The surface that the binder covered here joins a helix to the edge of a sheet. The helix offered L47, K48, I50, T51, A54 and A55, the strands V38, V61, V63 and I102, and the nearby loops K58, N103, S104, E105 and V106. It was largely apolar in the middle and more polar, with lysines, toward the rim. The target was an L7Ae/L30e/S12e/Gadd45 family ribosomal protein from Pumilibacter, and the sequence may be one domain of it.

Target sequence: MRRDKAETLIGFAVKAAKTVFGADTLERAKTRYYVIIVCKTASGNTLKKITEIAAQKKTPVIVAENELQYTVGRKNCKVIAITDRQMSEAIMDNLGENYHLINSEVM

The binder was a nanobody, numbered sequentially along the chain rather than by an antibody scheme.

Starting binder sequence: EVQLVESGGGLVQAGESLRLSCAASGSLEYLLIMGWYRQPPGKQREGVAAIWSTGSTKYAESVKGRFAISKANAKNTVYLQMNSLRPEDTAVYYCKVEGITGGYWGQGTQVTVSS

Predicted structure:
Amino acid sequence: MRRDKAETLIGFAVKAAKTVFGADTLERAKTRYYVIIVCKTASGNTLKKITEIAAQKKTPVIVAENELQYTVGRKNCKVIAITDRQMSEAIMDNLGENYHLINSEVM
Amino acid sequence: EVQLVESGGGLVQAGESLRLSCAASGSLEYLLIMGWYRQPPGKQREGVAAIWSTGSTKYAESVKGRFAISKANAKNTVYLQMNSLRPEDTAVYYCKVEGITGGYWGQGTQVTVSS
Repeated sequence: MRRDKAETLIGFAVKAAKTVFGADTLERAKTRYYVIIVCKTASGNTLKKITEIAAQKKTPVIVAENELQYTVGRKNCKVIAITDRQMSEAIMDNLGENYHLINSEVM
Repeated sequence: EVQLVESGGGLVQAGESLRLSCAASGSLEYLLIMGWYRQPPGKQREGVAAIWSTGSTKYAESVKGRFAISKANAKNTVYLQMNSLRPEDTAVYYCKVEGITGGYWGQGTQVTVSS
């Protein structure tokens, strides 16, 4: 497979329906999410909203250099959140060069 | 372009206090986390304290109750108040700021605690 291992794992989360798409939906979501993945190319308003959402819940953020739409099969997708803890951990542990994790390392 | 300037380190005796400052120059868009890390002599770097843009904090267990992280939003500055210092707190202390569009490290400031 030509895709990054993280991209394969994100695809698995999509197929398992363990995802929330889009910044507005994340803002309203009642489901727990464990990591937010945002394209670097998202609009300024989207980046601002994701920053606020992540800070409120101390949610890790993955910044994707690549467009997510091909990984998730969803046109113009710039933001996805993963709602499964174990899948989120697997994604964060397997990031390639095009994905940058922002998370606290305070233990 | 963002540069971080750390200050406040030095040599102190056990039981004394120091206050570290980390001032960011330049524009920090989409800032999410600011924090302090330390590298003790001969050991790997470890996280000490973090503060999110909302003001929420987190501390390493070894420093809880002794250290306090704070920020001045208008100045893009993060502070670390270090009280009741112990010899094991001796390390180079680094600040780090992370936003969605970039992360930056300071150059480090030495803190040495003698018994």

In the starting model, Y30, L32 and I33 of CDR1 lay against the helix and I102–N103. W52, T54, T57 and K58 of CDR2 covered A55, the target's K58, S104 and V106. In CDR3, E98 touched I102 and I100 sat among V38, I50, T51 and V63. The framework residue Y37 met E105. All structures and outcomes below were computed by a model, not measured. Each trial altered the running best.

Trial 1 was Y30F, in CDR1. Basically, the mutation was predicted to push binding nowhere, and the running best stayed as it was. Y30 had rested on the target's L47 and K48; F30 kept both and also touched G44. The ring probably mattered more here than the hydroxyl, the only thing removed.

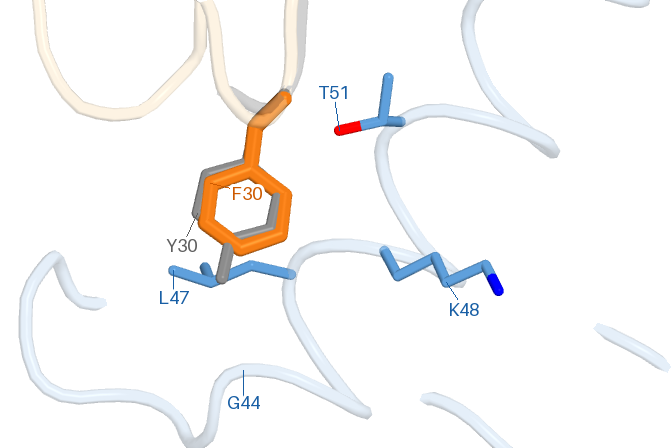
Close-up of Y30F, with the old side chain gray, the new one orange, and target residues G44, L47, K48 and T51 blue. These views use one predicted model apiece and draw its polar contacts as dashes; only those that persist from model to model count as bonds in the text.

Trial 2 combined three CDR2 mutations: W52Q, T57Q and K58T. The variant was predicted to lose a great deal of affinity for the target, and it was dropped. W52 had covered A55, K58 and S104 of the target, T57 had given a backbone hydrogen bond to the target's K58, and the binder's K58 had bonded to the backbone of V106. The model could not place the variant reliably, so no new contacts can be read. Swapping a large aromatic for a polar amide may have hurt, but the three changes cannot be separated.

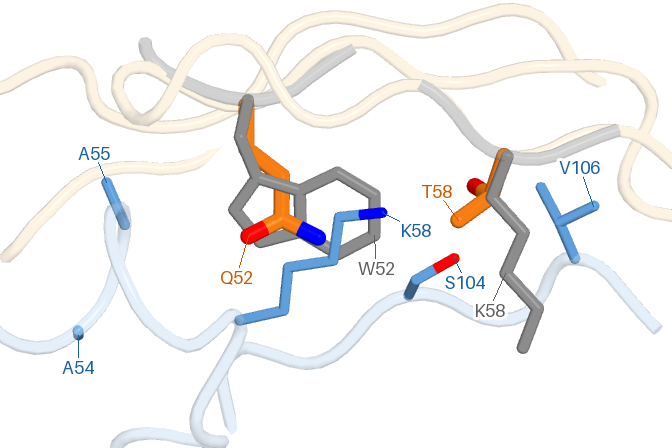
Close-up of W52Q and K58T, laid onto the earlier design's pose, near target residues A54, A55, K58, S104 and V106.

Trial 3 combined L32Y in CDR1 with A50F and S56R in CDR2. Together these mutations were predicted to compromise affinity for the target severely, and none was kept. L32 had been buried against T51, A54, A55, V61 and I102, while A50 and S56 had made only marginal contact. The variant's placement was again unreliable. All three side chains grew, so crowding is a reasonable suspicion, though not one that can be pinned on a single residue.

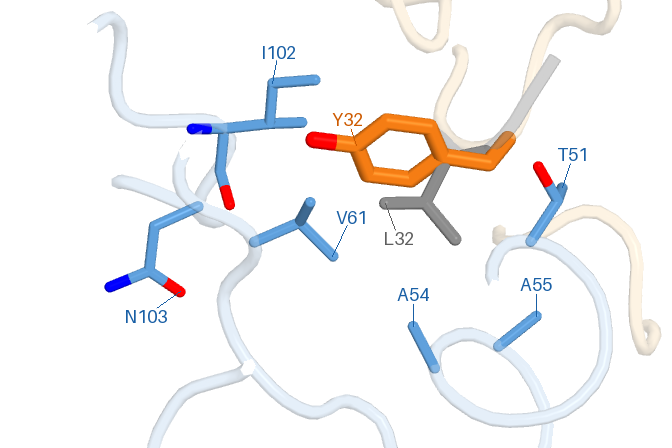
Close-up of L32Y, laid onto the earlier design's pose, near target residues T51, A54, A55, V61, I102 and N103.

Trial 4 combined Y30M and L32Q in CDR1 with G99Y in CDR3. Following these mutations, the binder was predicted to bind the target far more weakly, and the running best stood. Y30 had covered L47 and K48, L32 its apolar patch, and G99 had only grazed I102. No dependable arrangement emerged for the replacements. L32Q put a polar group where the target is mostly apolar, which may have contributed.

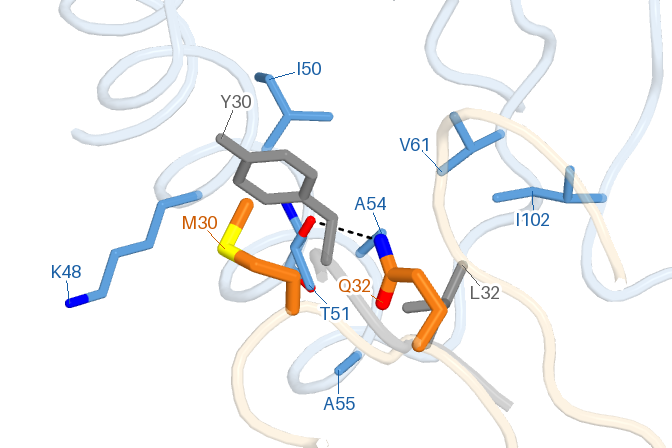
Close-up of L32Q and Y30M near target residues K48, I50, T51, A54, A55, V61 and I102.

Trial 5 was T54N, in CDR2. Basically, the mutation was predicted to push binding upward, and N54 was carried forward. T54 had used its side chain to hydrogen-bond to the backbone of the target's A55 while resting against that residue; N54 did both as well. Elsewhere, I33 now also reached I102. With the local contacts unchanged in kind, they do not really explain the gain.

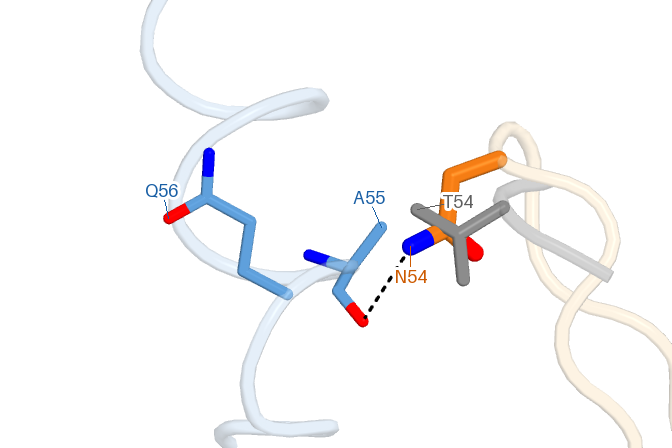
Close-up of T54N near target residues A55 and Q56.

Trial 6 was Y30N, in CDR1. The variant was predicted to lose affinity for the target, and Y30 was retained. In the running best, Y30 covered G44, L47 and K48; N30 made only faint contact with L47, K48 and T51, and I100 lost its touch on T51. The smaller, polar side chain probably could not replace the ring's apolar coverage.

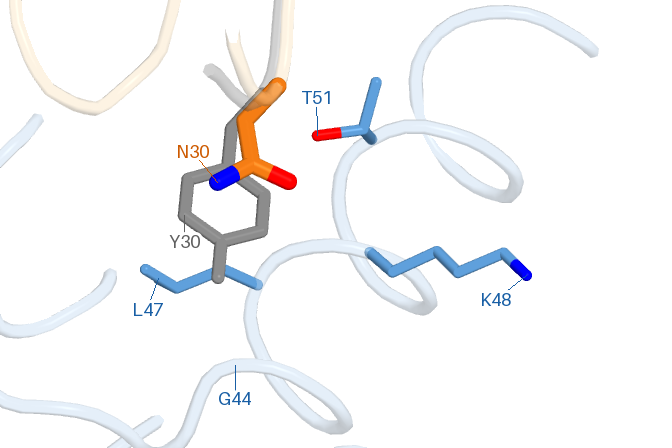
Close-up of Y30N near target residues G44, L47, K48 and T51.

Trial 7 combined N54L and K58S in CDR2 with I100N in CDR3. These mutations were predicted to compromise affinity for the target severely, and all were discarded. N54 had bonded to the backbone of A55, the binder's K58 to that of V106, and I100 had been surrounded by V38, L47, I50, T51 and V63. The model gave no trustworthy placement for the new side chains. A polar amide in I100's mostly apolar surroundings is one likely problem, but the trial does not isolate it.

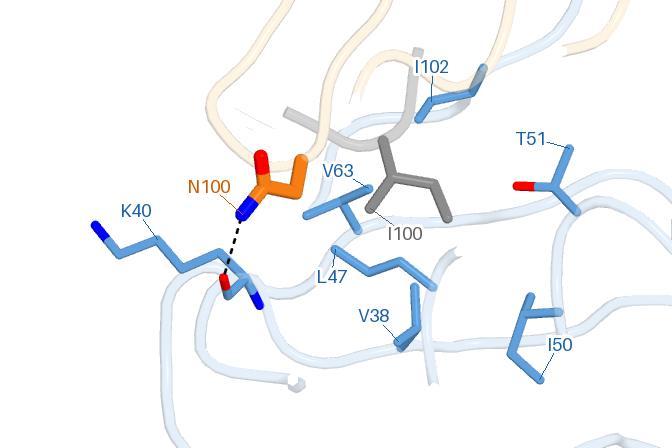
Close-up of I100N near target residues V38, K40, L47, I50, T51, V63 and I102.

Trial 8 combined Y30F and L31Y in CDR1 with S53D in CDR2. Following these mutations, the binder was predicted to bind the target far more weakly, and it was set aside. F30 held G44, L47 and K48 just as Y30 had, Y31 stayed as marginal at T51 as L31, and D53 gained contact with T51. I100 lost T51. These small shifts do not account for so large a drop.

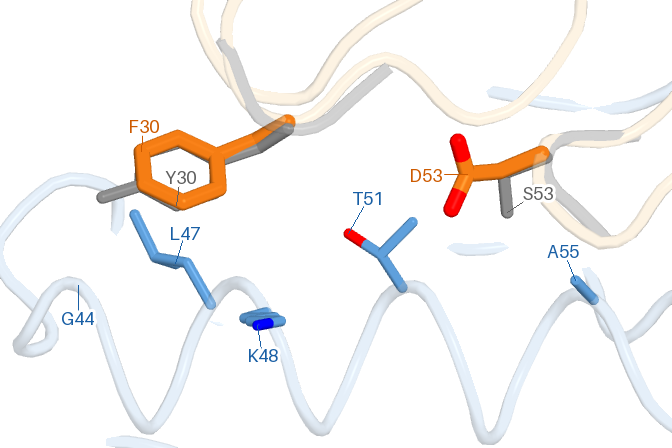
Close-up of Y30F and S53D near target residues G44, L47, K48, T51 and A55.

Trial 9 was I100V, in CDR3. Basically, the mutation was predicted to push binding downward, so I100 remained. I100 had touched V38, L47, I50, T51 and V63; V100 kept only L47 and V63. Valine is apolar too, but smaller, and probably filled the space less well.

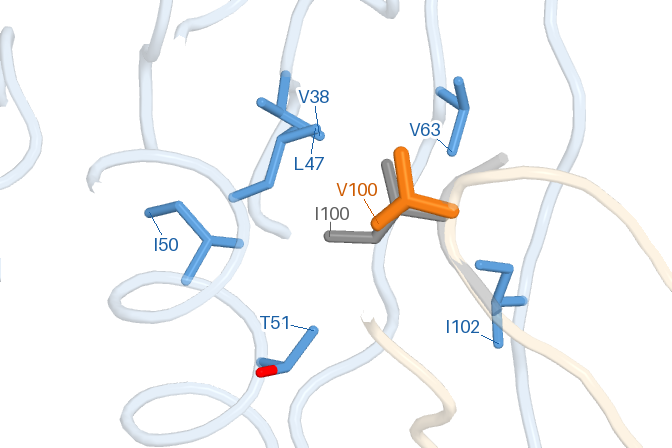
Close-up of I100V near target residues V38, L47, I50, T51, V63 and I102.

Trial 10 was Y30L, in CDR1. The variant was predicted to lose affinity for the target, and Y30 stayed. L30 held on to L47 and K48 but gave up G44, and I100 again lost T51. Since leucine is apolar but has no ring, an aromatic side chain seems to suit this spot better.

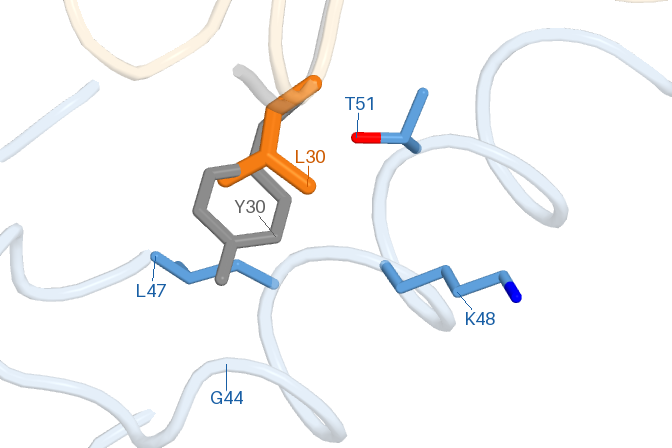
Close-up of Y30L near target residues G44, L47, K48 and T51.

Trial 11 combined Y30W and L32R in CDR1 with S56K in CDR2. Together they were predicted to compromise affinity for the target severely, and the running best was unchanged. Y30 had covered G44, L47 and K48, L32 its patch around A54 and V61, and S56 had brushed A55 and the target's K58. The new side chains could not be placed with any certainty. Setting a positive charge at position 32 against apolar residues was probably costly, though W30 and K56 were not tested apart from it.

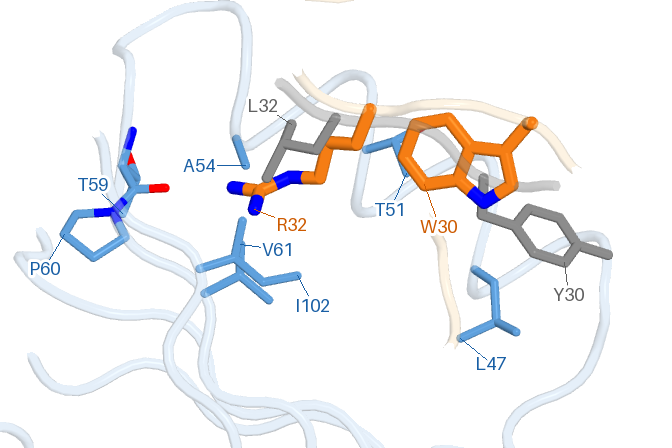
Close-up of Y30W and L32R, laid onto the earlier design's pose, near target residues L47, T51, A54, T59, P60, V61 and I102.

Trial 12 combined I33L in CDR1, K58E in CDR2 and I100L in CDR3. Following these mutations, the binder was predicted to bind the target more strongly, and all three were carried forward. L33 kept I102 and N103 and added S104. The binder's K58 had bonded to the backbone of V106; E58 instead lay against the target's K58 and hydrogen-bonded to S104. L100 kept L47, I50, T51 and V63 but lost V38, while W52 exchanged S104 for A54. A negative side chain beside the target's lysine is a plausible help, but the gain belongs to the set.

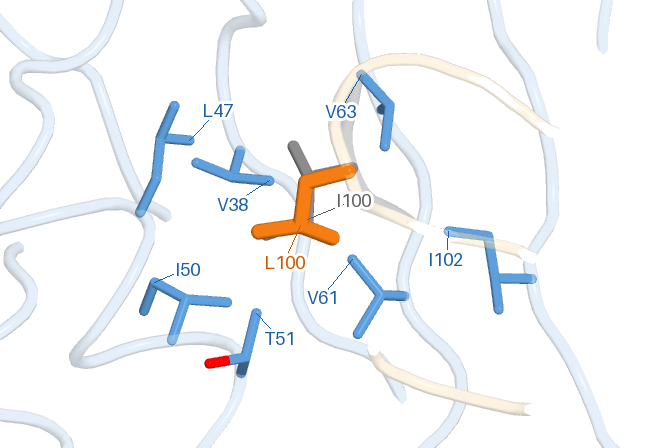
Close-up of I100L near target residues V38, L47, I50, T51, V61, V63 and I102.

Trial 13 combined T57E and E58T in CDR2 with E98N in CDR3. Basically, the mutations were predicted to push binding downward, and they were not kept. E57 lost the backbone hydrogen bond to the target's K58, and T58 gave up that lysine and S104 for V106. N98 stayed on I102. Y37 gained a hydrogen bond to the backbone of S104, and A50 gained contact with S104. Removing E58's charge from beside the lysine may have cost more than these gains returned.

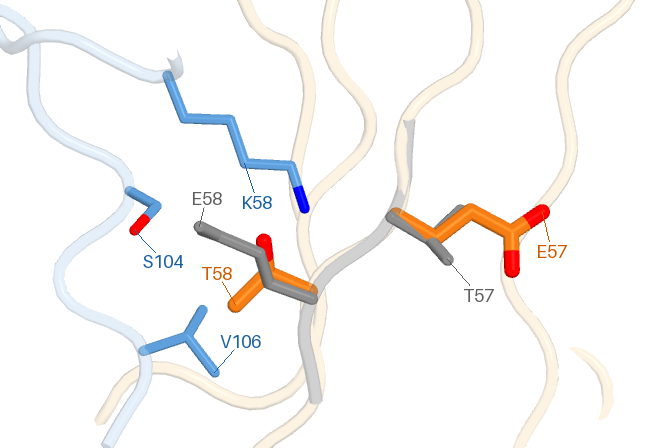
Close-up of E58T and T57E near target residues K58, S104 and V106.

Trial 14 combined L28I in CDR1 with E98D and T101L in CDR3. The variant was predicted to gain affinity for the target, and all three mutations joined the running best. Position 28 had no lasting contact before or after, and D98 stayed on I102 as E98 had. T101 had scarcely met K40, whereas L101 covered K40 and L47. That added apolar contact is the likeliest source of the gain, though the mutations were not separated.

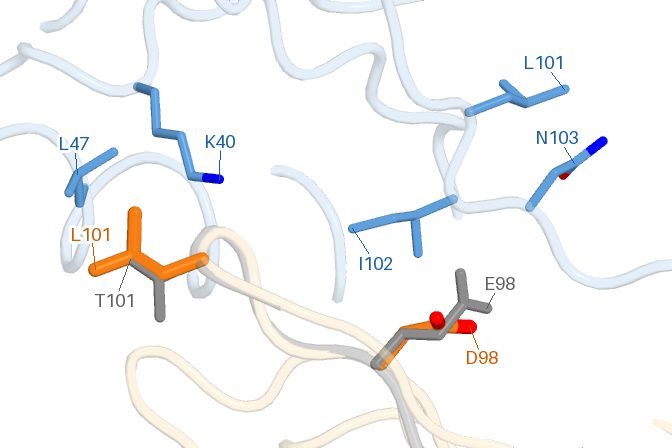
Close-up of E98D and T101L near target residues K40, L47, I102 and N103.

Trial 15 was L32F, in CDR1. The mutation was predicted to compromise affinity for the target severely, and L32 was retained. F32 kept T51, A54, V61 and I102 but lost A55; L33 also lost I102, and T57 its backbone hydrogen bond. Phenylalanine is apolar too, so its larger, rigid ring probably fitted poorly.

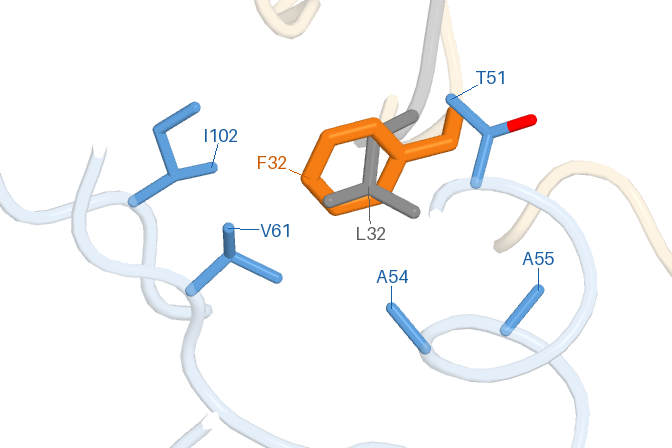
Close-up of L32F near target residues T51, A54, A55, V61 and I102.

Trial 16 was L32R, at the same position. Following it, the binder was predicted to bind the target far more weakly, and L32 stayed. The leucine's contacts with T51, A54, A55, V61 and I102 had no reliable counterpart in the variant. Here the arginine was tested alone, and its charge probably suited the apolar patch badly.

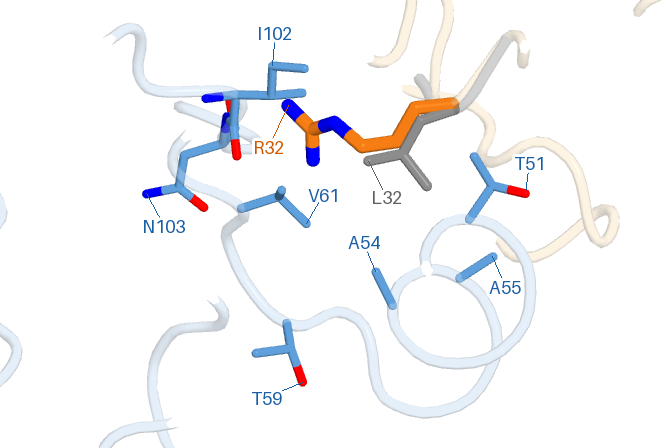
Close-up of L32R, laid onto the earlier design's pose, near target residues T51, A54, A55, T59, V61, I102 and N103.

Trial 17 was T57D, in CDR2. Basically, the mutation was predicted to push binding nowhere, and T57 was kept. T57 had made a backbone hydrogen bond to the target's K58; D57 only skimmed that residue. The bond therefore seems dispensable in the model, perhaps because the acid's negative charge near the lysine made up for it.

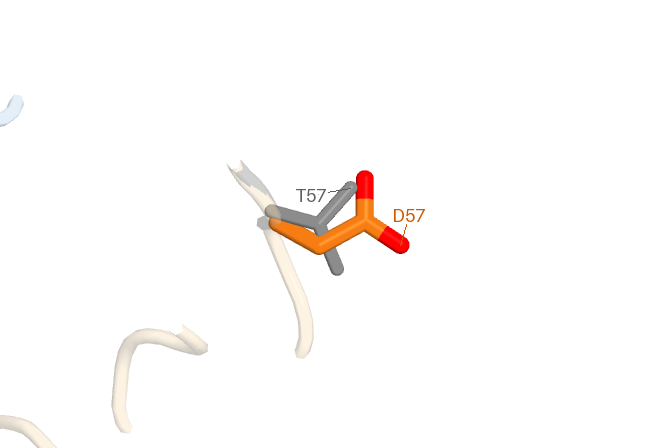
Close-up of T57D, where no target residue is close enough to be drawn.

Trial 18 was L32E, in CDR1. The variant was predicted to lose a great deal of affinity for the target, and L32 remained. E32 had no lasting contact with the target in place of the leucine's five. Y37 gained a hydrogen bond to the backbone of S104, which evidently did not compensate. A negative charge probably suited this apolar patch no better than a positive one.

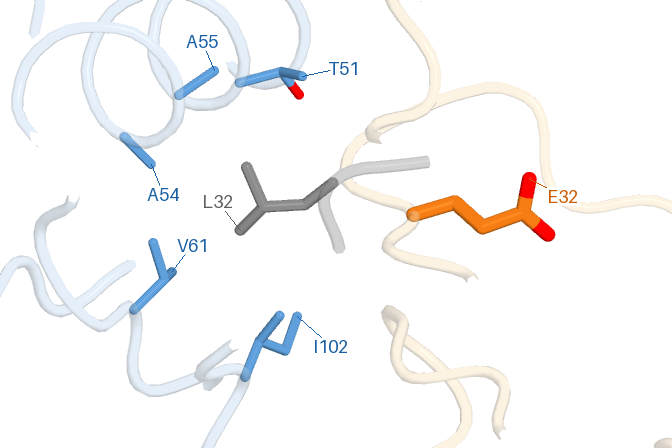
Close-up of L32E near target residues T51, A54, A55, V61 and I102.

Trial 19 combined W52H, S53R and E58D, all in CDR2. These mutations were predicted to compromise affinity for the target, and none was adopted. H52 lost A54 but kept A55 and K58. R53 gained T51, A55 and a salt bridge with the target's E52. D58 left the target's K58 and S104 and bonded to the backbone of V106. Y37 lost E105, and T57 its backbone hydrogen bond. The shorter acid's lost contact with the lysine may have outweighed the new salt bridge, but the changes came together.

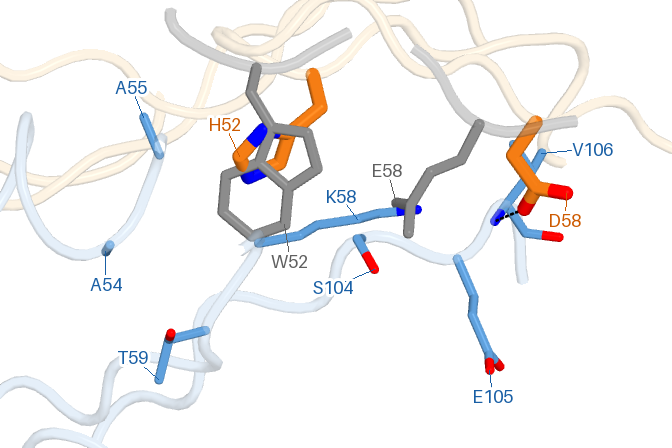
Close-up of W52H and E58D near target residues A54, A55, K58, T59, S104, E105 and V106.

That was the last trial. The overall best was the design from trial 14, which carried L28I, I33L, T54N, K58E, E98D, I100L and T101L and was predicted to bind far more strongly than the start.

Final binder sequence: EVQLVESGGGLVQAGESLRLSCAASGSIEYLLLMGWYRQPPGKQREGVAAIWSNGSTEYAESVKGRFAISKANAKNTVYLQMNSLRPEDTAVYYCKVDGLLGGYWGQGTQVTVSS

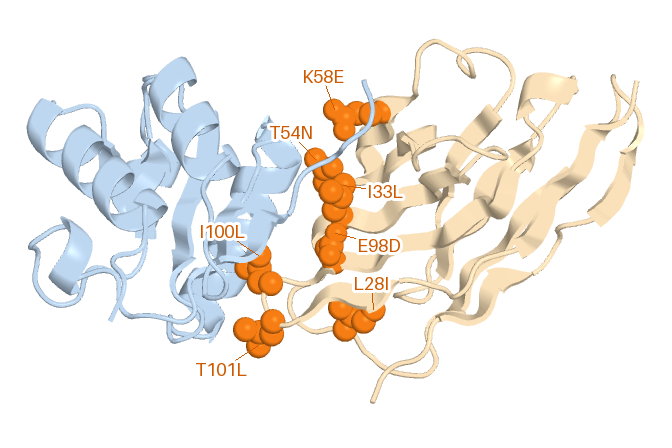
The whole final complex, with the target pale blue, the binder pale orange, and the side chains that differ from the start shown as orange spheres.

What does this target want from a binder? The predictions favor leucine at position 32, against T51, A54, A55, V61 and I102. Phenylalanine, arginine and glutamate each failed badly there alone, so the patch seems to want an apolar side chain of the right size, without charge. Position 30 favors an aromatic ring over G44, L47 and K48: tyrosine and phenylalanine were equivalent when swapped alone, while asparagine and leucine were worse. Tryptophan was never tested by itself.

Position 100 needs a branched apolar side chain that fills the space around L47, I50, T51 and V63. Isoleucine and leucine both served in improved designs, and valine was too small. Asparagine at position 54 beat threonine, for reasons the contacts leave open.

Other lessons are less certain because mutations came together. Glutamate at position 58, near the target's K58 and S104, and leucine at position 101, over K40 and L47, both arrived in improved sets. Replacing W52 with glutamine or histidine occurred only in weaker sets, so keeping the tryptophan is the cautious choice. The backbone hydrogen bond from T57 looks expendable. Above all, the predictions advise against placing charge in the apolar center, and favor keeping acidic side chains for the lysine at the rim.